Side-chain choices in a minibinder against a Vibrionaceae peptidase

The starting design is a 74-residue minibinder that lays two helices and their connecting loop against a Vibrionaceae peptidase, possibly one domain of it.

Target sequence: MPLLSSCASPTKPEPIVVTEYILPPEGLIVPCYKPQVIGTWPQIVTQDIPRLKAALSECAAQADEYLQWRTQKNKPG

Starting design: NYEGLSKAEKAAVLKELYIEINKKIDENDAIHNQIMATPPISEKDPQRVADLPNEQKASQKEIFDIADRIEALP

A model of the two together, with the target as the first chain:
Amino acid sequence: MPLLSSCASPTKPEPIVVTEYILPPEGLIVPCYKPQVIGTWPQIVTQDIPRLKAALSECAAQADEYLQWRTQKNKPG
Amino acid sequence: NYEGLSKAEKAAVLKELYIEINKKIDENDAIHNQIMATPPISEKDPQRVADLPNEQKASQKEIFDIADRIEALP
Repeated sequence: MPLLSSCASPTKPEPIVVTEYILPPEGLIVPCYKPQVIGTWPQIVTQDIPRLKAALSECAAQADEYLQWRTQKNKPG
Repeated sequence: NYEGLSKAEKAAVLKELYIEINKKIDENDAIHNQIMATPPISEKDPQRVADLPNEQKASQKEIFDIADRIEALP
């Protein structure tokens, strides 16, 4: 195995990017909605916090799904 | 200690909680952006890639705790 380190070449061609790594499906991980908490009573309790909690839960679930996808793609044969 | 707080002190606590929660929201977003910026099979730091989703979930828990404190203010 003379080139176990693989891509030792510093050249500009990028044939490795596609063949070496598999990109995630489109939409698997996207920017998350980031609501700010700026309301007053009762809007903060009735609107801001519920909206924030939903947005953060959805964002974390997205990240979990992405991590699961990555670990499956790294599974040896 | 909540007991014995004046109206002005309660308002100051709420203002601090707003600042803290919005700061934590920004930090949570930064973690998510790091997840998006890390390649699927990382050439930088495989341990960091595995840790980032767990860090995001821990950050979410902190934000929810702050939100609960805001809701508990009478």

The binder's first helix follows an extended target loop, roughly Ile29 to Gly39, while its second lies along helical target residues from Ile44 to Arg70. All structures and binding effects here are computed, and none has been tested by experiment. Each round makes substitutions in the reference, the best binder so far, and is judged against it.

1. Problem: What does P46D/P53V do to the starting design? Solution: Computed binding goes up, and this becomes the reference. In the second helix, Pro46 has no steady partner, whereas Asp46 forms salt bridges with target Arg70 and Lys73. Val53 keeps the contact with target Leu67 and adds Ala63. Removing prolines may also steady the helix, but the two substitutions cannot be credited separately.

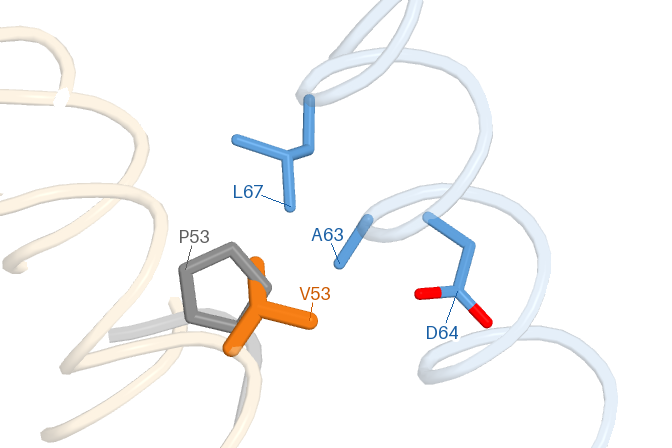
P53V, with the old side chain gray, the new one orange, and target Ala63, Asp64 and Leu67 blue. Dashes in these pictures mark polar contacts in a single prediction; a bond that most other predictions lack is treated as absent in the text.

2. Problem: How does I63A/F64Q fare, further along that helix? Solution: It brings a predicted loss. Ile63 and Phe64 together cover target Leu52, Lys53 and Leu56, while their replacements only graze this patch. Giving up nonpolar packing is the likely cost.

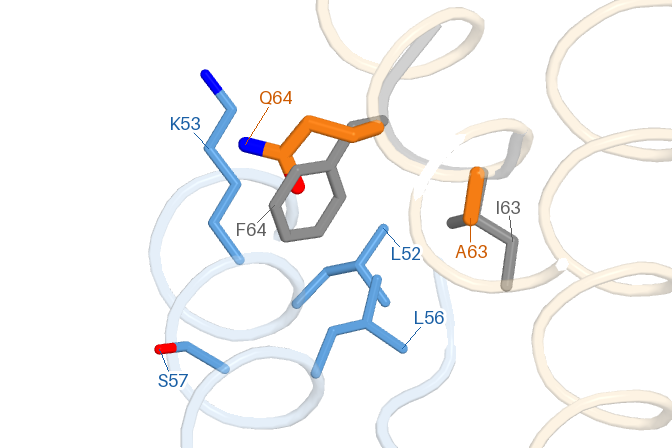
I63A/F64Q beside target Leu52, Lys53 and Leu56.

3. Problem: What follows from I25L/A67S, one substitution in each helix? Solution: Computed binding goes down. Leu25 keeps target Leu52 but trades Lys34 for Pro35 and Leu56, and binder Ile21 loses target Leu52. Ser67 still meets target Ile49. Either the rearranged packing or a hydroxyl against a nonpolar surface could be responsible.

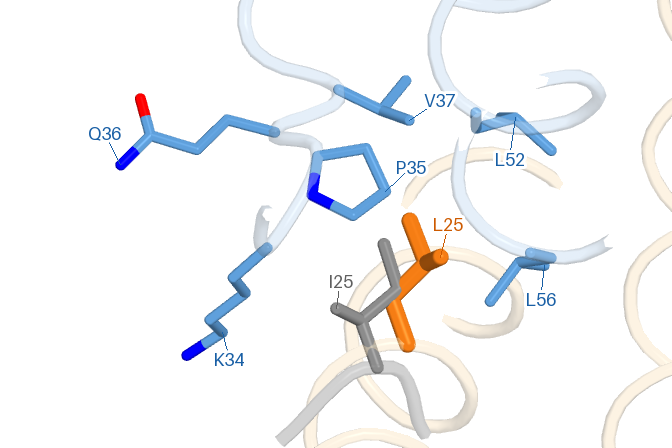
I25L with target Lys34, Pro35, Leu52 and Leu56.

4. Problem: Does I41L, in the connecting loop, matter? Solution: Computed binding is about the same, so the reference stays. Both isomers rest on target Tyr21, which seems indifferent to where the side chain branches.

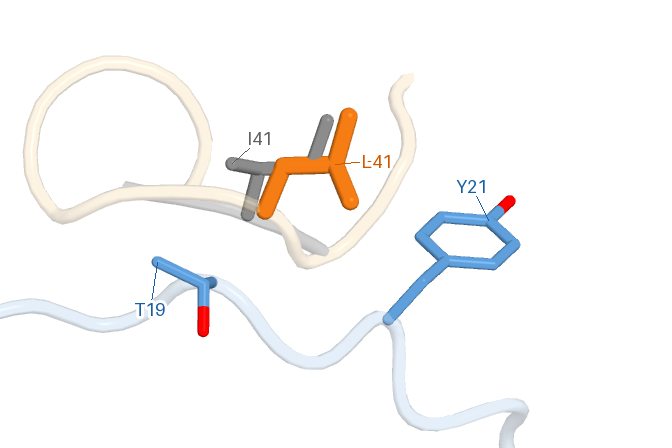
I41L near target Thr19 and Tyr21.

5. Problem: What should we expect from Y18L/V49Y? Solution: The prediction is essentially unchanged, and neither is kept. In the first helix, Leu18 retains target Val37 and Ile44 but gives up Ile38 and the hydrogen bond to the Gly39 backbone. In the second, Tyr49 keeps target Tyr66 and exchanges Leu67 and Arg70 for Ile29. The effects may be small or may cancel.

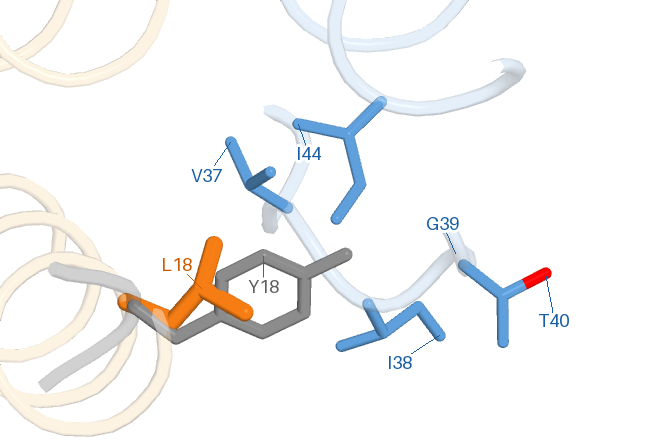
Y18L with target Val37, Ile38, Gly39 and Ile44.

6. Problem: What happens with I25A alone? Solution: A loss is predicted. Ile25 lies against target Lys34 and Leu52, which alanine scarcely reaches, and binder Tyr18 and Asn22 also shed contacts. Isoleucine probably fills the space between the target's loop and helix.

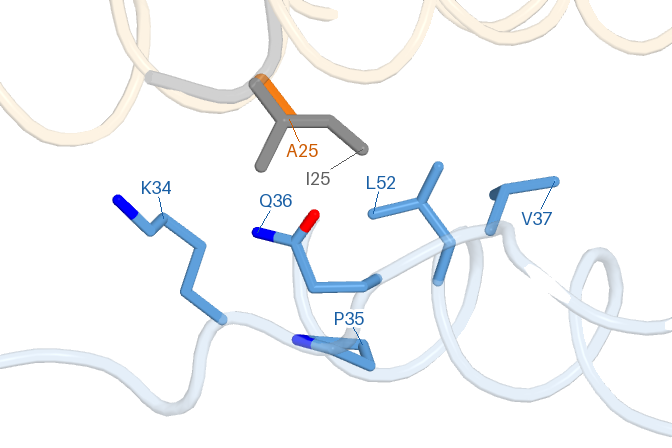
I25A beside target Lys34 and Leu52.

7. Problem: How does the first helix take I21V/D26Y? Solution: Computed binding holds about level, and the reference stands. The shorter Val21 keeps target Val37 but loses Leu52, while Tyr26 forfeits a salt bridge to target Lys34 and finds no steady partner. The contacts do not explain why this costs so little.

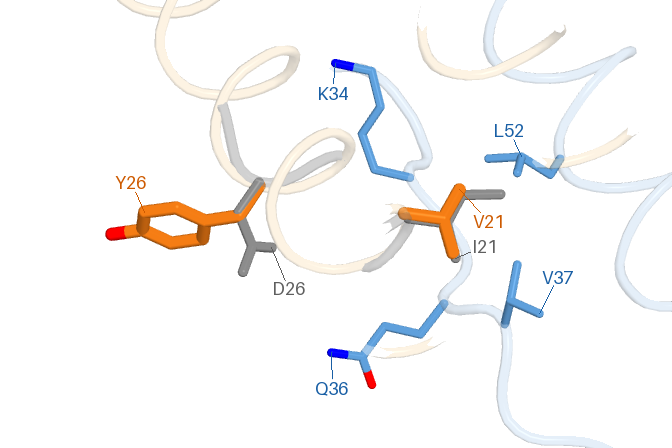
I21V/D26Y with target Lys34, Gln36, Val37 and Leu52.

8. Problem: Where does I41L/I63Y lead? Solution: To a large predicted loss. Leu41 still meets target Tyr21 and is neutral alone in round 4, which points to Tyr63. The tyrosine keeps target Leu52 and Leu56 and adds a hydrogen bond to the Lys53 backbone, but binder Tyr18 loses its contacts with target Val37, Ile38 and Gly39. The bulky ring plausibly disturbs the fit of the neighboring helix.

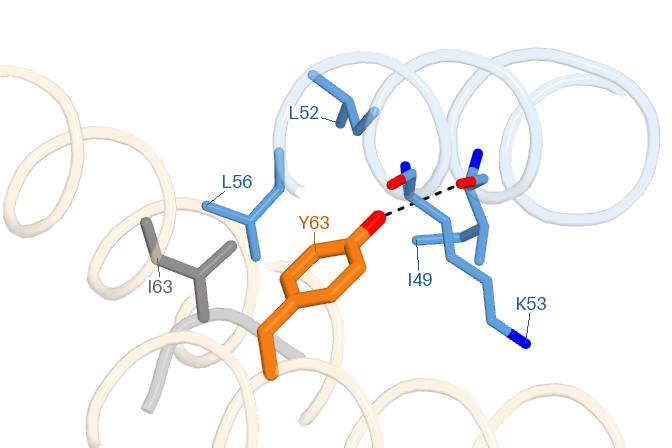
I63Y among target Ile49, Leu52, Lys53 and Leu56.

9. Problem: What does P74Q do at the binder's C-terminus? Solution: It gives a predicted gain and is carried forward. Proline and glutamine both lie on target Trp41, and no new contact appears, so the contacts leave this result unexplained.

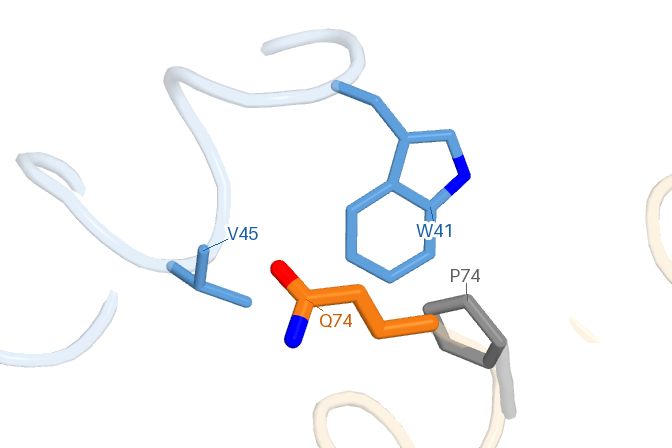
P74Q near target Trp41 and Val45.

10. Problem: Which way does N22Y/A67I move computed binding? Solution: It goes down. Tyr22 preserves the hydrogen bond to the target's Val37 backbone, shifting its packing from Gln36 to Val37. Ile67 reaches beyond target Ile49 to Leu52 and Lys53, while binder Asp68 loses its salt bridge to that lysine. Crowding at position 67 is plausible, though the pair does not isolate it.

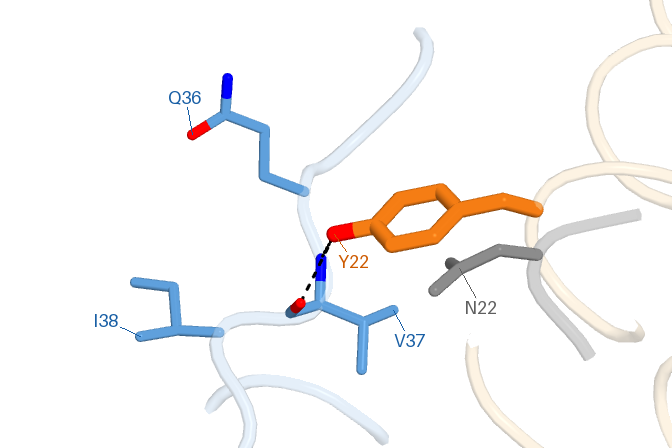
N22Y alongside target Gln36, Val37 and Ile38.

11. Problem: What comes of Y18L/K57R? Solution: Computed binding rises, and both enter the reference. Of the tyrosine's partners, Leu18 keeps only target Val37. In the second helix, Arg57 maintains the salt bridge to target Asp64 and adds packing against Ala60. Arginine's longer reach may help, but neither substitution is tested alone.

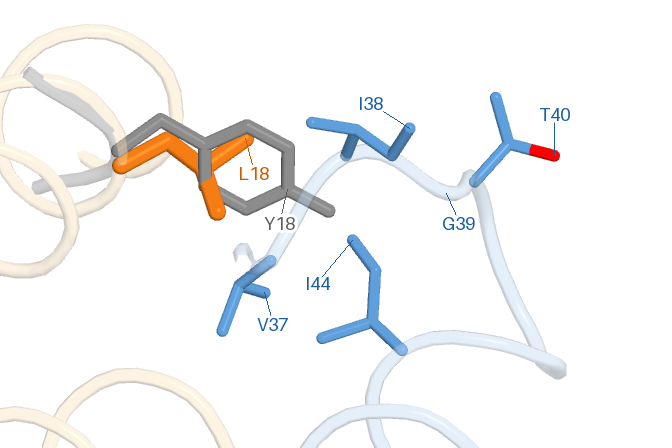
Y18L beside target Val37, Ile38, Gly39 and Ile44.

12. Problem: How does Q74F compare with the reference? Solution: The result is a predicted loss. Phe74 keeps target Trp41 and adds Val45, but binder Leu14 loses its contact with that tryptophan. The ring may gain its own packing at another residue's expense.

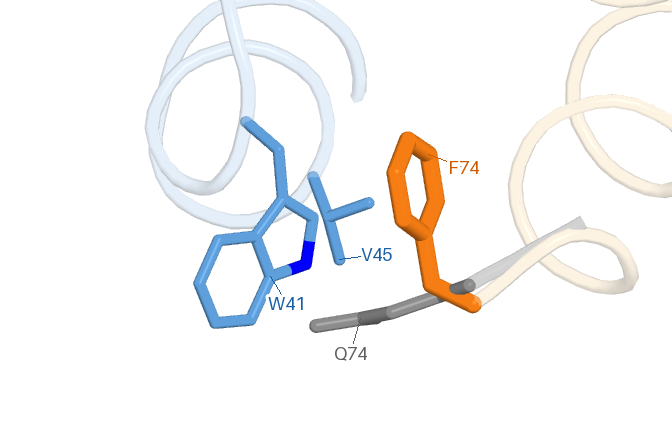
Q74F with target Trp41 and Val45.

13. Problem: What is the effect of N22Q/E71I? Solution: Little change is predicted, and the pair is set aside. Gln22 loses the hydrogen bond to the target's Val37 backbone and merely brushes Lys34. Late in the second helix, Ile71 covers target Val45 and Ile49 as glutamate does. A better nonpolar match there might offset the missing bond.

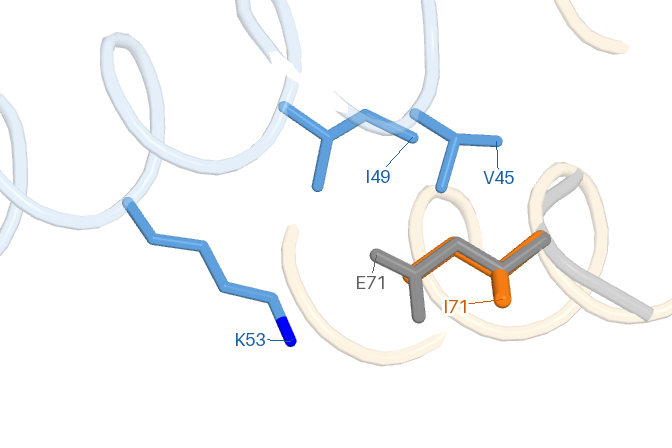
E71I near target Val45, Ile49 and Lys53.

14. Problem: What about M36I/D45I, on either side of the connecting loop? Solution: Computed binding falls. Ile36 touches target Ile29, Val30 and Pro31, just as methionine does. Asp45 makes a backbone hydrogen bond to target Arg70, which Ile45 hardly contacts. That lost bond may matter, as may the lower helix propensity of isoleucine compared with methionine.

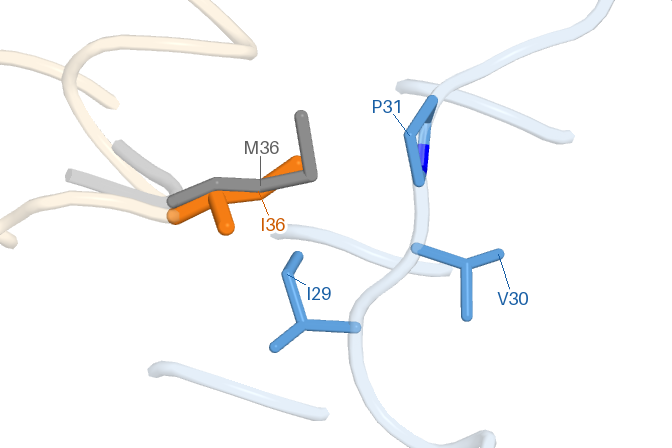
M36I against target Ile29, Val30 and Pro31.

15. Problem: How does the terminus respond to Q74Y? Solution: Computed binding stays about where it is, so Gln74 remains. Tyrosine extends the contact from target Trp41 to Pro42 and Val45 without evident benefit. Unlike phenylalanine, it leaves the packing of binder Leu14 intact, which may be why it is tolerated.

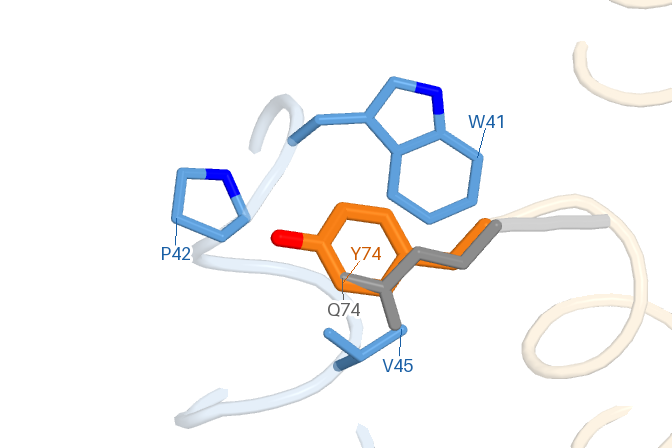
Q74Y with target Trp41, Pro42 and Val45.

16. Problem: What does I21F/Q74W bring? Solution: A predicted loss. Phe21 adds target Ile49 to Val37 and Leu52, and Trp74 adds target Pro42 and Val45 to Trp41. However, binder Ile63 loses target Leu52. Phe21 may be intruding on its neighbor, although Trp74 could share the cost.

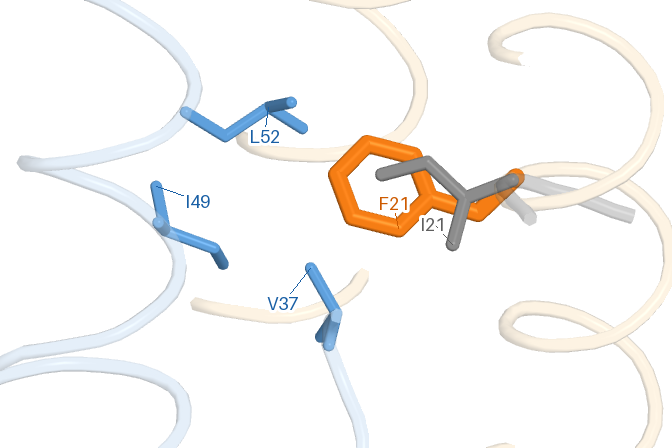
I21F among target Val37, Ile49 and Leu52.

17. Problem: Does Q60T, in the second helix, make a difference? Solution: The prediction barely moves, and the reference is retained. Gln60 rests on target Leu56, which the shorter threonine only skims, and binder Arg57 loses target Ala60. Neither contact appears decisive.

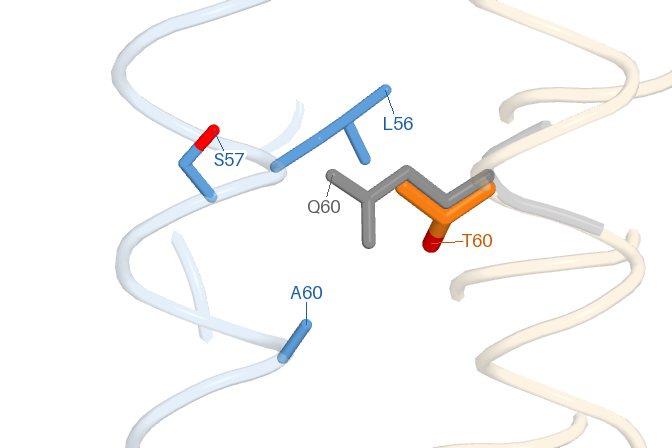
Q60T near target Leu56, Ser57 and Ala60.

The best design overall is the reference from round 11, which carries Y18L/P46D/P53V/K57R/P74Q. It shows a large predicted gain over the start, and its interface is modelled with confidence.

Final design: NYEGLSKAEKAAVLKELLIEINKKIDENDAIHNQIMATPPISEKDDQRVADLVNEQRASQKEIFDIADRIEALQ

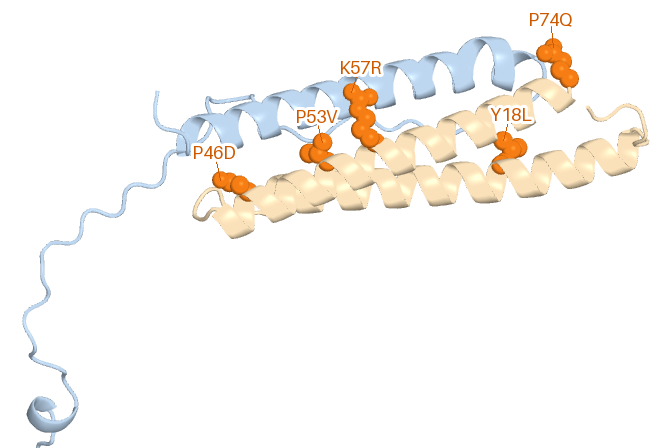
The final complex, with the target pale blue, the binder pale orange and side chains that differ from the start as orange spheres.

What, then, does this target want from a binder? The predictions favor closely fitted nonpolar side chains over target Ile49, Leu52 and Leu56. Binder Ile25 has the most direct support, while paired substitutions suggest keeping Ile63, Phe64, a small Ala67 and a modest aliphatic residue at 21. Further along, they favor complementary charges, with binder Asp46 facing target Arg70 and Lys73 and binder Arg57 facing target Asp64. These arrive together with Val53 and Leu18, respectively, so their individual worth is uncertain. At position 74, beside target Trp41, glutamine is preferred and tyrosine does about as well.

Binder positions 41 and 60 tolerate the alternatives tried. The predictions disfavor trimming the central nonpolar side chains, putting phenylalanine at 74 and, above all, putting tyrosine at 63. A larger side chain that adds contacts while displacing those of other residues tends to lower computed binding.